Scientist: The target is multidrug-efflux transporter 1 regulator from Eubacteriales, possibly just one domain of it. Its site is a patch of strands and loops rich in aromatic residues, and the binder is a 92-residue minibinder.

Target sequence: MKEYYRIGETASLMGITTQTLRFYDKIGLVKPIKIDPRTGYRYYAYEQFHFIDRIKYLQSLGMPLDDIKEVMLSKKVERLLPFLDQQKKVLEEEEKKIRLAKEKSEQGIDNAMYLRQYGYKISYDAFCKQKFRPDYYFIYLNEKVKDAPNILKLPEGDYLCFRERILEEAWNPQRIISYFQGKAKPELMLAMEYEDNLDNYAHANYEIQILLEKN

Starting binder: MITIAEDGRRYRIELFENPDGTLRLEVDEIDDDDRVLARALVHTLPPAASTQGERRRITHTVHDSMRRNGLHSNILIAATVNAAVDEAEARA

This is the structural model for those sequences.
Amino acid sequence: MKEYYRIGETASLMGITTQTLRFYDKIGLVKPIKIDPRTGYRYYAYEQFHFIDRIKYLQSLGMPLDDIKEVMLSKKVERLLPFLDQQKKVLEEEEKKIRLAKEKSEQGIDNAMYLRQYGYKISYDAFCKQKFRPDYYFIYLNEKVKDAPNILKLPEGDYLCFRERILEEAWNPQRIISYFQGKAKPELMLAMEYEDNLDNYAHANYEIQILLEKN
Amino acid sequence: MITIAEDGRRYRIELFENPDGTLRLEVDEIDDDDRVLARALVHTLPPAASTQGERRRITHTVHDSMRRNGLHSNILIAATVNAAVDEAEARA
């Protein structure tokens, strides 16, 4: 692994322009780790790539750059709450329009494997051993598609749902172990993500969903 | 190498090791003869991932990078994220 990357290499690797990186430097958002005194070339460290990706993500949500600077430099995630609340309101208004037009299709959506949210398919056995090892990442689909190896059709049925906080594979599975004592082992278990720790990938809240009974 | 076909478009997902040990993720739009029509995504990943935090970082960064580059197919994004995470985990 290289100690540092030239601005052109960084731009290529991160899928942005050198103009964008120069602009980030100019406004104090992302500064080169090193500037060669002989050539003036800017260099970036691999550790900064995470920072750049975070900025790109926030921009994709429509956050103004000045607000991104405030969040990234202050490191206070709660400053995102007003922006997220506004985005939530916009999405809720669009959802209301869709919901009014799709009342009967909500049953159809419940019968289809395709949903809009994203998360992981996980193992019950691994969960009980405090191992959060996803079988795969998924994104719900809201329309029928052809069958394919990479598409899972979720059964219609009753699901046990609860919130679980994963702290680097430290949680207490005992309530769930006790619930299934003397019962058939679950065959389908999902972990849906929450967007509440944008700067801490090691600690996340999930809604765990376990299929209890198919309809 | 993974190929995804959706709505008359085909994409090829590949991962390569860079000389510095990091991983290079490429997503190409391809025709019916597997010829490259466009390089839709190039993304650099850490050399490995052994924790959920590391896997989650790859997941989010690839997902965001795909959206930013105009790749909005949930099927393609999920397939690409899984390919990236699987490769990084296998190298841990």

Colleague: All the structures and binding effects we discuss are computed, and none is measured.

Scientist: Is R55E, in the binder's first helix, predicted to bind more strongly?

Colleague: No, it is predicted to bind more weakly. Arg55 hydrogen-bonds to the backbone of target Phe132, whereas glutamate only grazes that loop. The shorter, acidic side chain probably cannot replace arginine as a donor. The starting design remains the current lead.

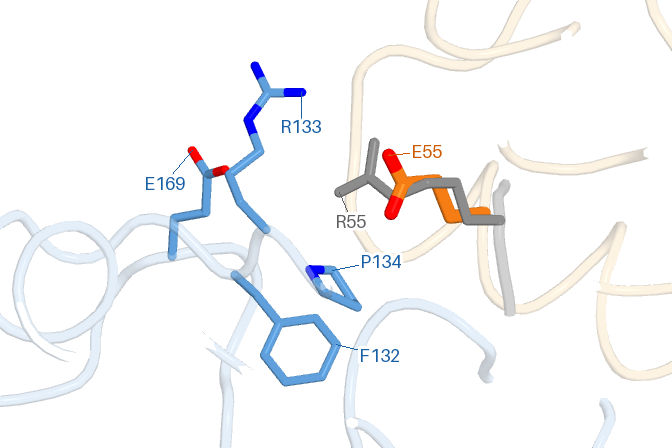
R55E is shown with the old side chain gray, the new one orange, and target Phe132, Arg133, Pro134 and Glu169 blue. Here and below, any dashes link polar atoms that lie close in one sampled model; the discussion ignores those that don't recur across predictions.

Scientist: What is your verdict on R57K, in the same helix: help, hindrance or neither?

Colleague: Neither, by prediction. Both long, positive side chains rest against target Tyr201, so little changes and Arg57 stays.

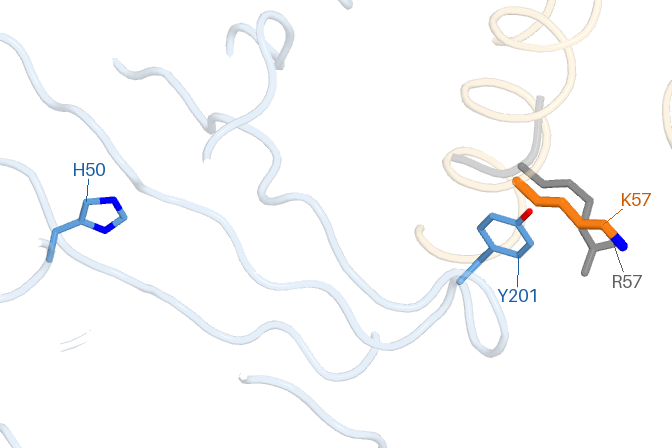
R57K is shown with target His50 and Tyr201.

Scientist: Is nearby T59M likely to strengthen binding?

Colleague: No, it is expected to be neutral. Methionine keeps threonine's contact with target Tyr137 and also reaches Tyr120, but the extra reach brings no evident benefit. Thr59 stays.

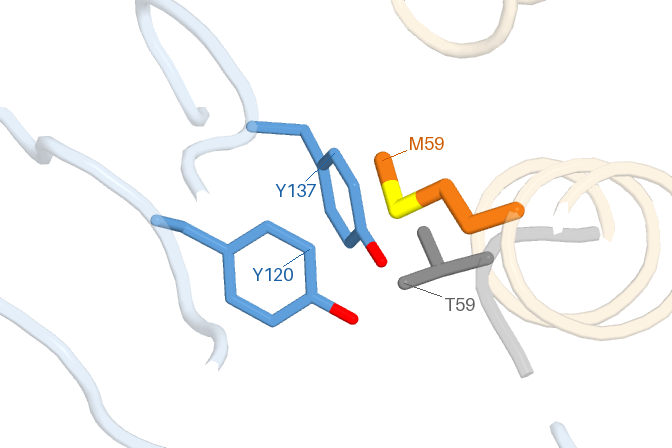
T59M is shown with target Tyr120 and Tyr137.

Scientist: Is the mutant combining R56F and T59Y stronger or weaker than the current lead?

Colleague: Far weaker in the prediction, so neither edit is kept. Arg56 forms a salt bridge with target Glu193 and lies against Tyr201 and Ala204, while binder Thr59 touches target Tyr137. The mutant cannot be placed reliably, so its contacts are unknown. Losing the charge pair or crowding two rings onto the first helix could be responsible.

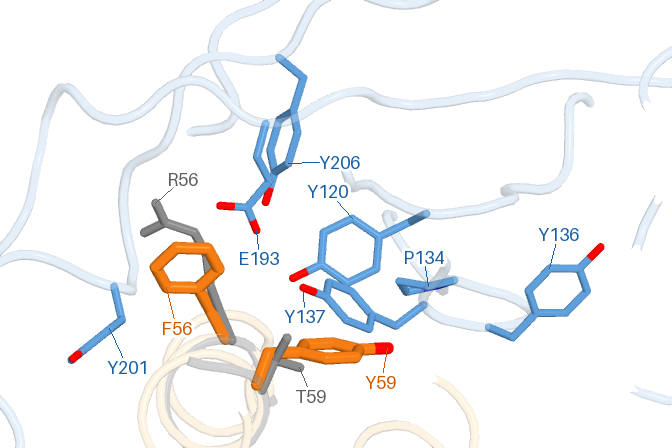
R56F and T59Y are laid onto the earlier pose, near target Tyr137, Glu193 and Tyr201.

Scientist: If I introduce Q52Y, earlier in that helix, does binding go down?

Colleague: No, predicted binding goes up, and this becomes the current lead. Glutamine touches target Phe132 and Pro134 and hydrogen-bonds to Tyr206. Tyrosine gives up Pro134, keeps the other two and adds Ile166, Glu169 and Ala202. Its ring plausibly fills the space better while retaining a polar tip. Binder Ile75 also gains contact with target Ile151.

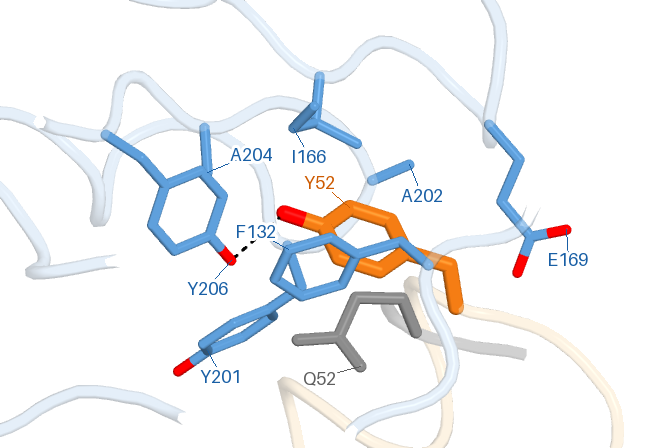
Q52Y is shown with target Phe132, Ile166, Glu169, Ala202 and Tyr206.

Scientist: Are R35N and R55K together predicted to tighten binding?

Colleague: No, they are predicted to weaken it, and both are dropped. Binder position 35, in a loop, has no stable target contact either way. In the current lead, Arg55 bonds to target Phe132's backbone and also pairs with Glu169. Lysine does neither, and binder Tyr52 loses its contact with Glu169. Positive charge alone may be insufficient at 55, though the edits are not separated.

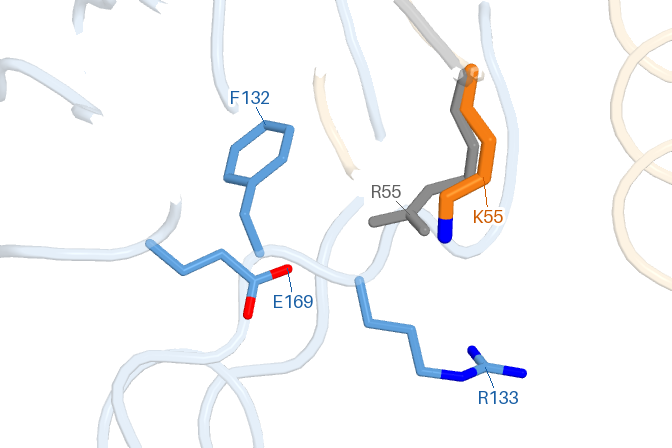
R55K is shown with target Phe132, Arg133 and Glu169.

Scientist: Does H60E, in the first helix, help, hinder or do neither?

Colleague: It hinders modelled binding, so His60 stays. Histidine hydrogen-bonds to target Glu193 and sits against Tyr118, Leu198 and Tyr201. Glutamate keeps Tyr201 and gains a salt bridge to target Arg116, but puts negative charge beside Glu193. The pose shifts and binder Arg56 loses its contacts with target Tyr201 and His203, suggesting that repulsion outweighs the new bridge.

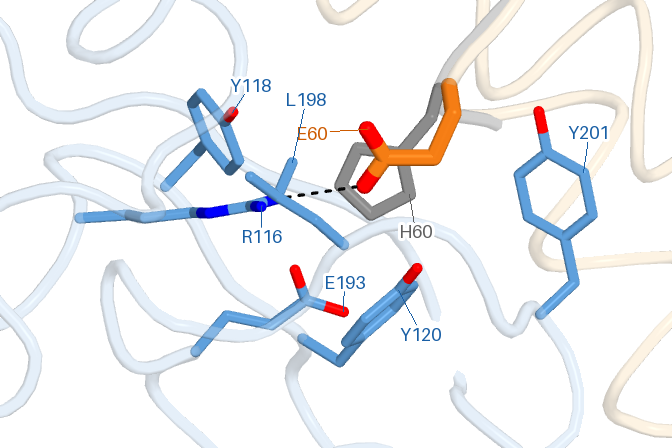
H60E is shown with target Arg116, Tyr118, Glu193 and Tyr201.

Scientist: Is R57Q, together with V81A in the second helix, likely to strengthen binding?

Colleague: Yes, that is the prediction, and both join the current lead. Position 57 still touches target Tyr201, and position 81 still touches target Tyr137. Elsewhere, target Arg133 gains a contact with binder Arg55 and a salt bridge with binder Asp86. Smaller side chains may let the helices settle differently, but neither edit can take the credit alone.

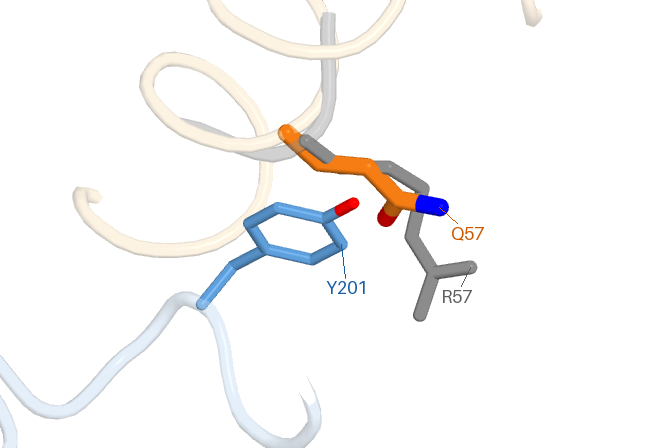
R57Q is shown with target Tyr201, the old binder laid onto the new pose.

Scientist: Which describes the mutant with V42G and G53W, a stronger binder or a weaker one?

Colleague: A much weaker one, as modelled, and both edits are discarded. Position 42, in the binder's fourth strand, has no lasting target contact before or after. Gly53 only brushes target Tyr201 and Ala202, while tryptophan presses against both and Ala204. The pose moves, and binder Tyr52 and Arg55 lose contacts. The bulky ring may displace the first helix, or glycine may loosen the strand.

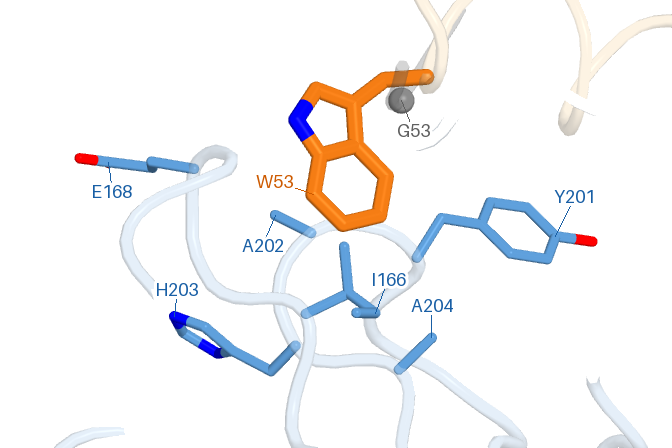
G53W is shown with target Tyr201, Ala202 and Ala204.

Scientist: So if I introduce Q57K, does binding drop?

Colleague: No, computed binding holds steady, and Gln57 stays. Lysine lies against target Tyr201 as glutamine and arginine do, so that contact seems indifferent to positive charge.

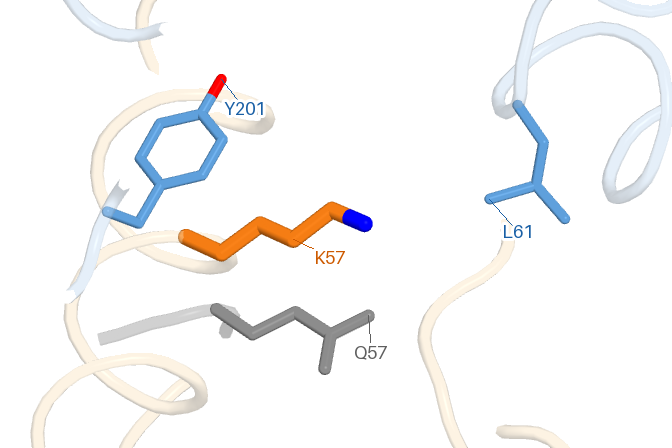
Q57K is shown with target Leu61 and Tyr201.

Scientist: Is the R55Y mutant predicted to bind more strongly?

Colleague: No, it is predicted to be weaker, so Arg55 stays. Tyrosine leans on target Pro134, giving up arginine's bond to Phe132, contact with Arg133 and salt bridge to Glu169. Other contacts rearrange: binder Thr59 gains a hydrogen bond to target Tyr120, while binder Asp86 loses its salt bridge. All three replacements at 55 lose the backbone bond, which suggests it matters.

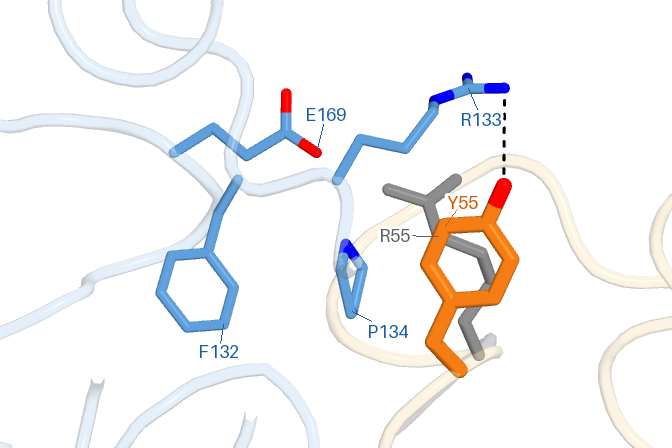
R55Y is shown with target Phe132, Arg133, Pro134 and Glu169.

Scientist: What about I4T, in the binder's first strand: help, hindrance or neither?

Colleague: A predicted help, and it enters the current lead. Isoleucine skims target Asn150, and threonine has no persistent target contact. Binder Glu6 gains contact with target Val145, while binder Asp86 loses its bridge to target Arg133. These contacts do not clearly explain the gain.

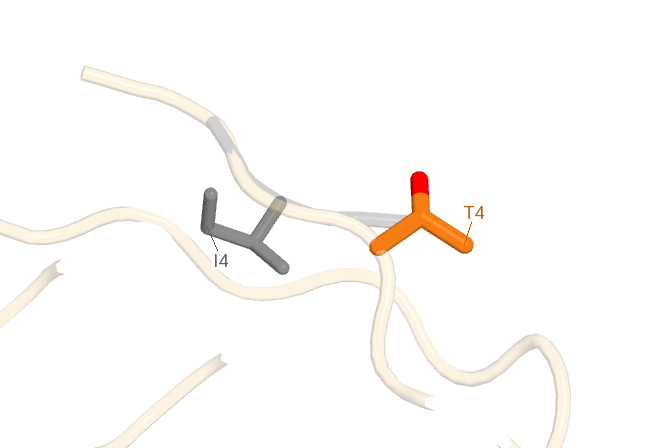
I4T is shown with the old binder laid onto the new pose and no target residue close enough to draw.

Scientist: Are R56D and the second-helix edit I77V likely to strengthen binding?

Colleague: No, they are expected to weaken it greatly, and neither is kept. Arg56 pairs with target Glu193 and bonds to the backbones of Tyr201 and His203. Aspartate touches target Leu167 and Tyr201, but loses those bonds and brings a like charge near Glu193. Binder position 77 switches from target Ile139 to Tyr137, the pose shifts, and binder Tyr52 loses its hydrogen bond. Charge reversal is a plausible cause, though it is not isolated.

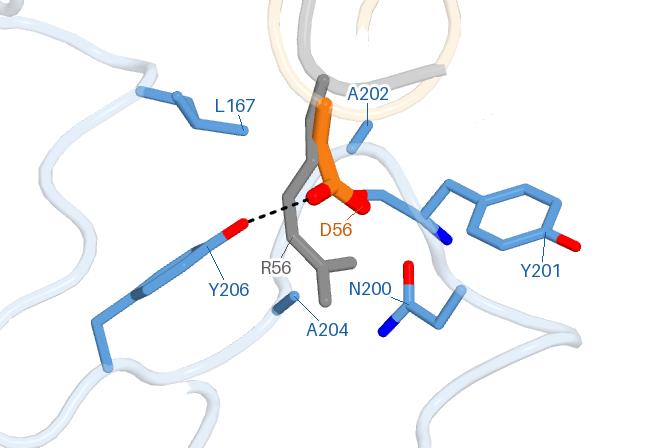
R56D is shown with target Leu167, Tyr201 and Ala204, the old binder laid onto the new pose.

Scientist: Does A78R, in the second helix, make a stronger binder or a weaker one?

Colleague: A far weaker one by prediction, so Ala78 stays. Alanine's methyl group rests on target Ile139, whereas the mutant has no dependable modelled position. A long, charged side chain probably cannot fit this close, hydrophobic contact.

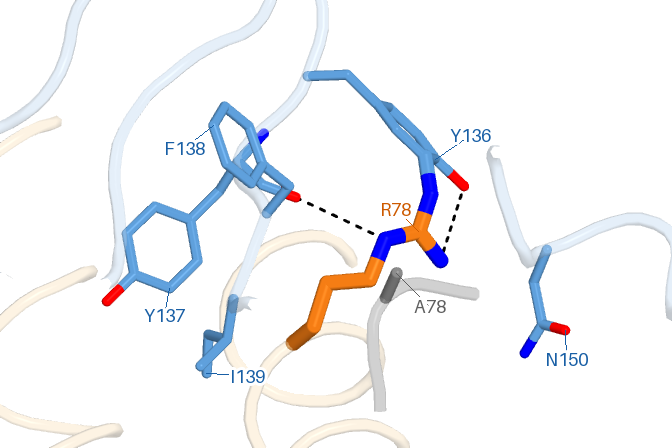
A78R is shown with target Tyr137, Phe138 and Ile139.

Scientist: If I introduce E6L and E89K, does binding go down?

Colleague: Yes, predicted binding drops, and both are left out. At binder loop position 6, leucine touches target Val145 just as glutamate does. Glu89, in the second helix, only grazes target Arg133, and lysine makes no stable contact. Positive charge near that arginine may be unfavorable, but the contacts do not settle the cause.

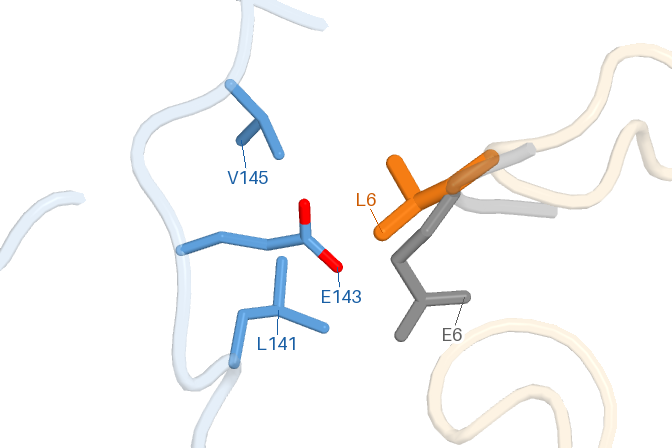
E6L is shown with target Leu141, Glu143 and Val145.

Scientist: Which design comes out best overall?

Colleague: The one carrying I4T, Q52Y, R57Q and V81A. It is predicted to bind far better than the start, with a confidently modelled interface.

Final binder: MITTAEDGRRYRIELFENPDGTLRLEVDEIDDDDRVLARALVHTLPPAASTYGERRQITHTVHDSMRRNGLHSNILIAATANAAVDEAEARA

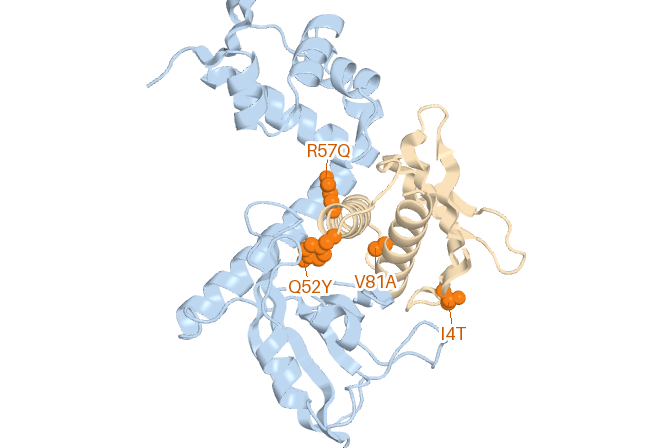
The whole complex shows the target pale blue and the binder pale orange, with side chains that differ from the start as orange spheres.

Scientist: What does this target want from a binder?

Colleague: The predictions favor two helices with different jobs. On the first, they favor a hydrogen-bonding aromatic, Tyr52, reaching target Tyr206, and the donors Arg56 and His60 facing target Glu193. Arginine also fares best at 55, although its contacts are not among the firm ones in the final model. Position 57 accepts arginine, lysine or glutamine, while binder Thr59 and His63 meet target Tyr137.

On the second helix, they favor hydrophobic Ile75 and Ile77 and small Ala78 and Ala81 over target Tyr137, Ile139 and Leu141, with binder Asn74 and Asn82 bonding to the target's backbone.

They argue against acidic side chains near target Glu193 and against a long, charged residue at 78. Large rings at 53 or 56 also look risky, though that evidence comes only from paired edits.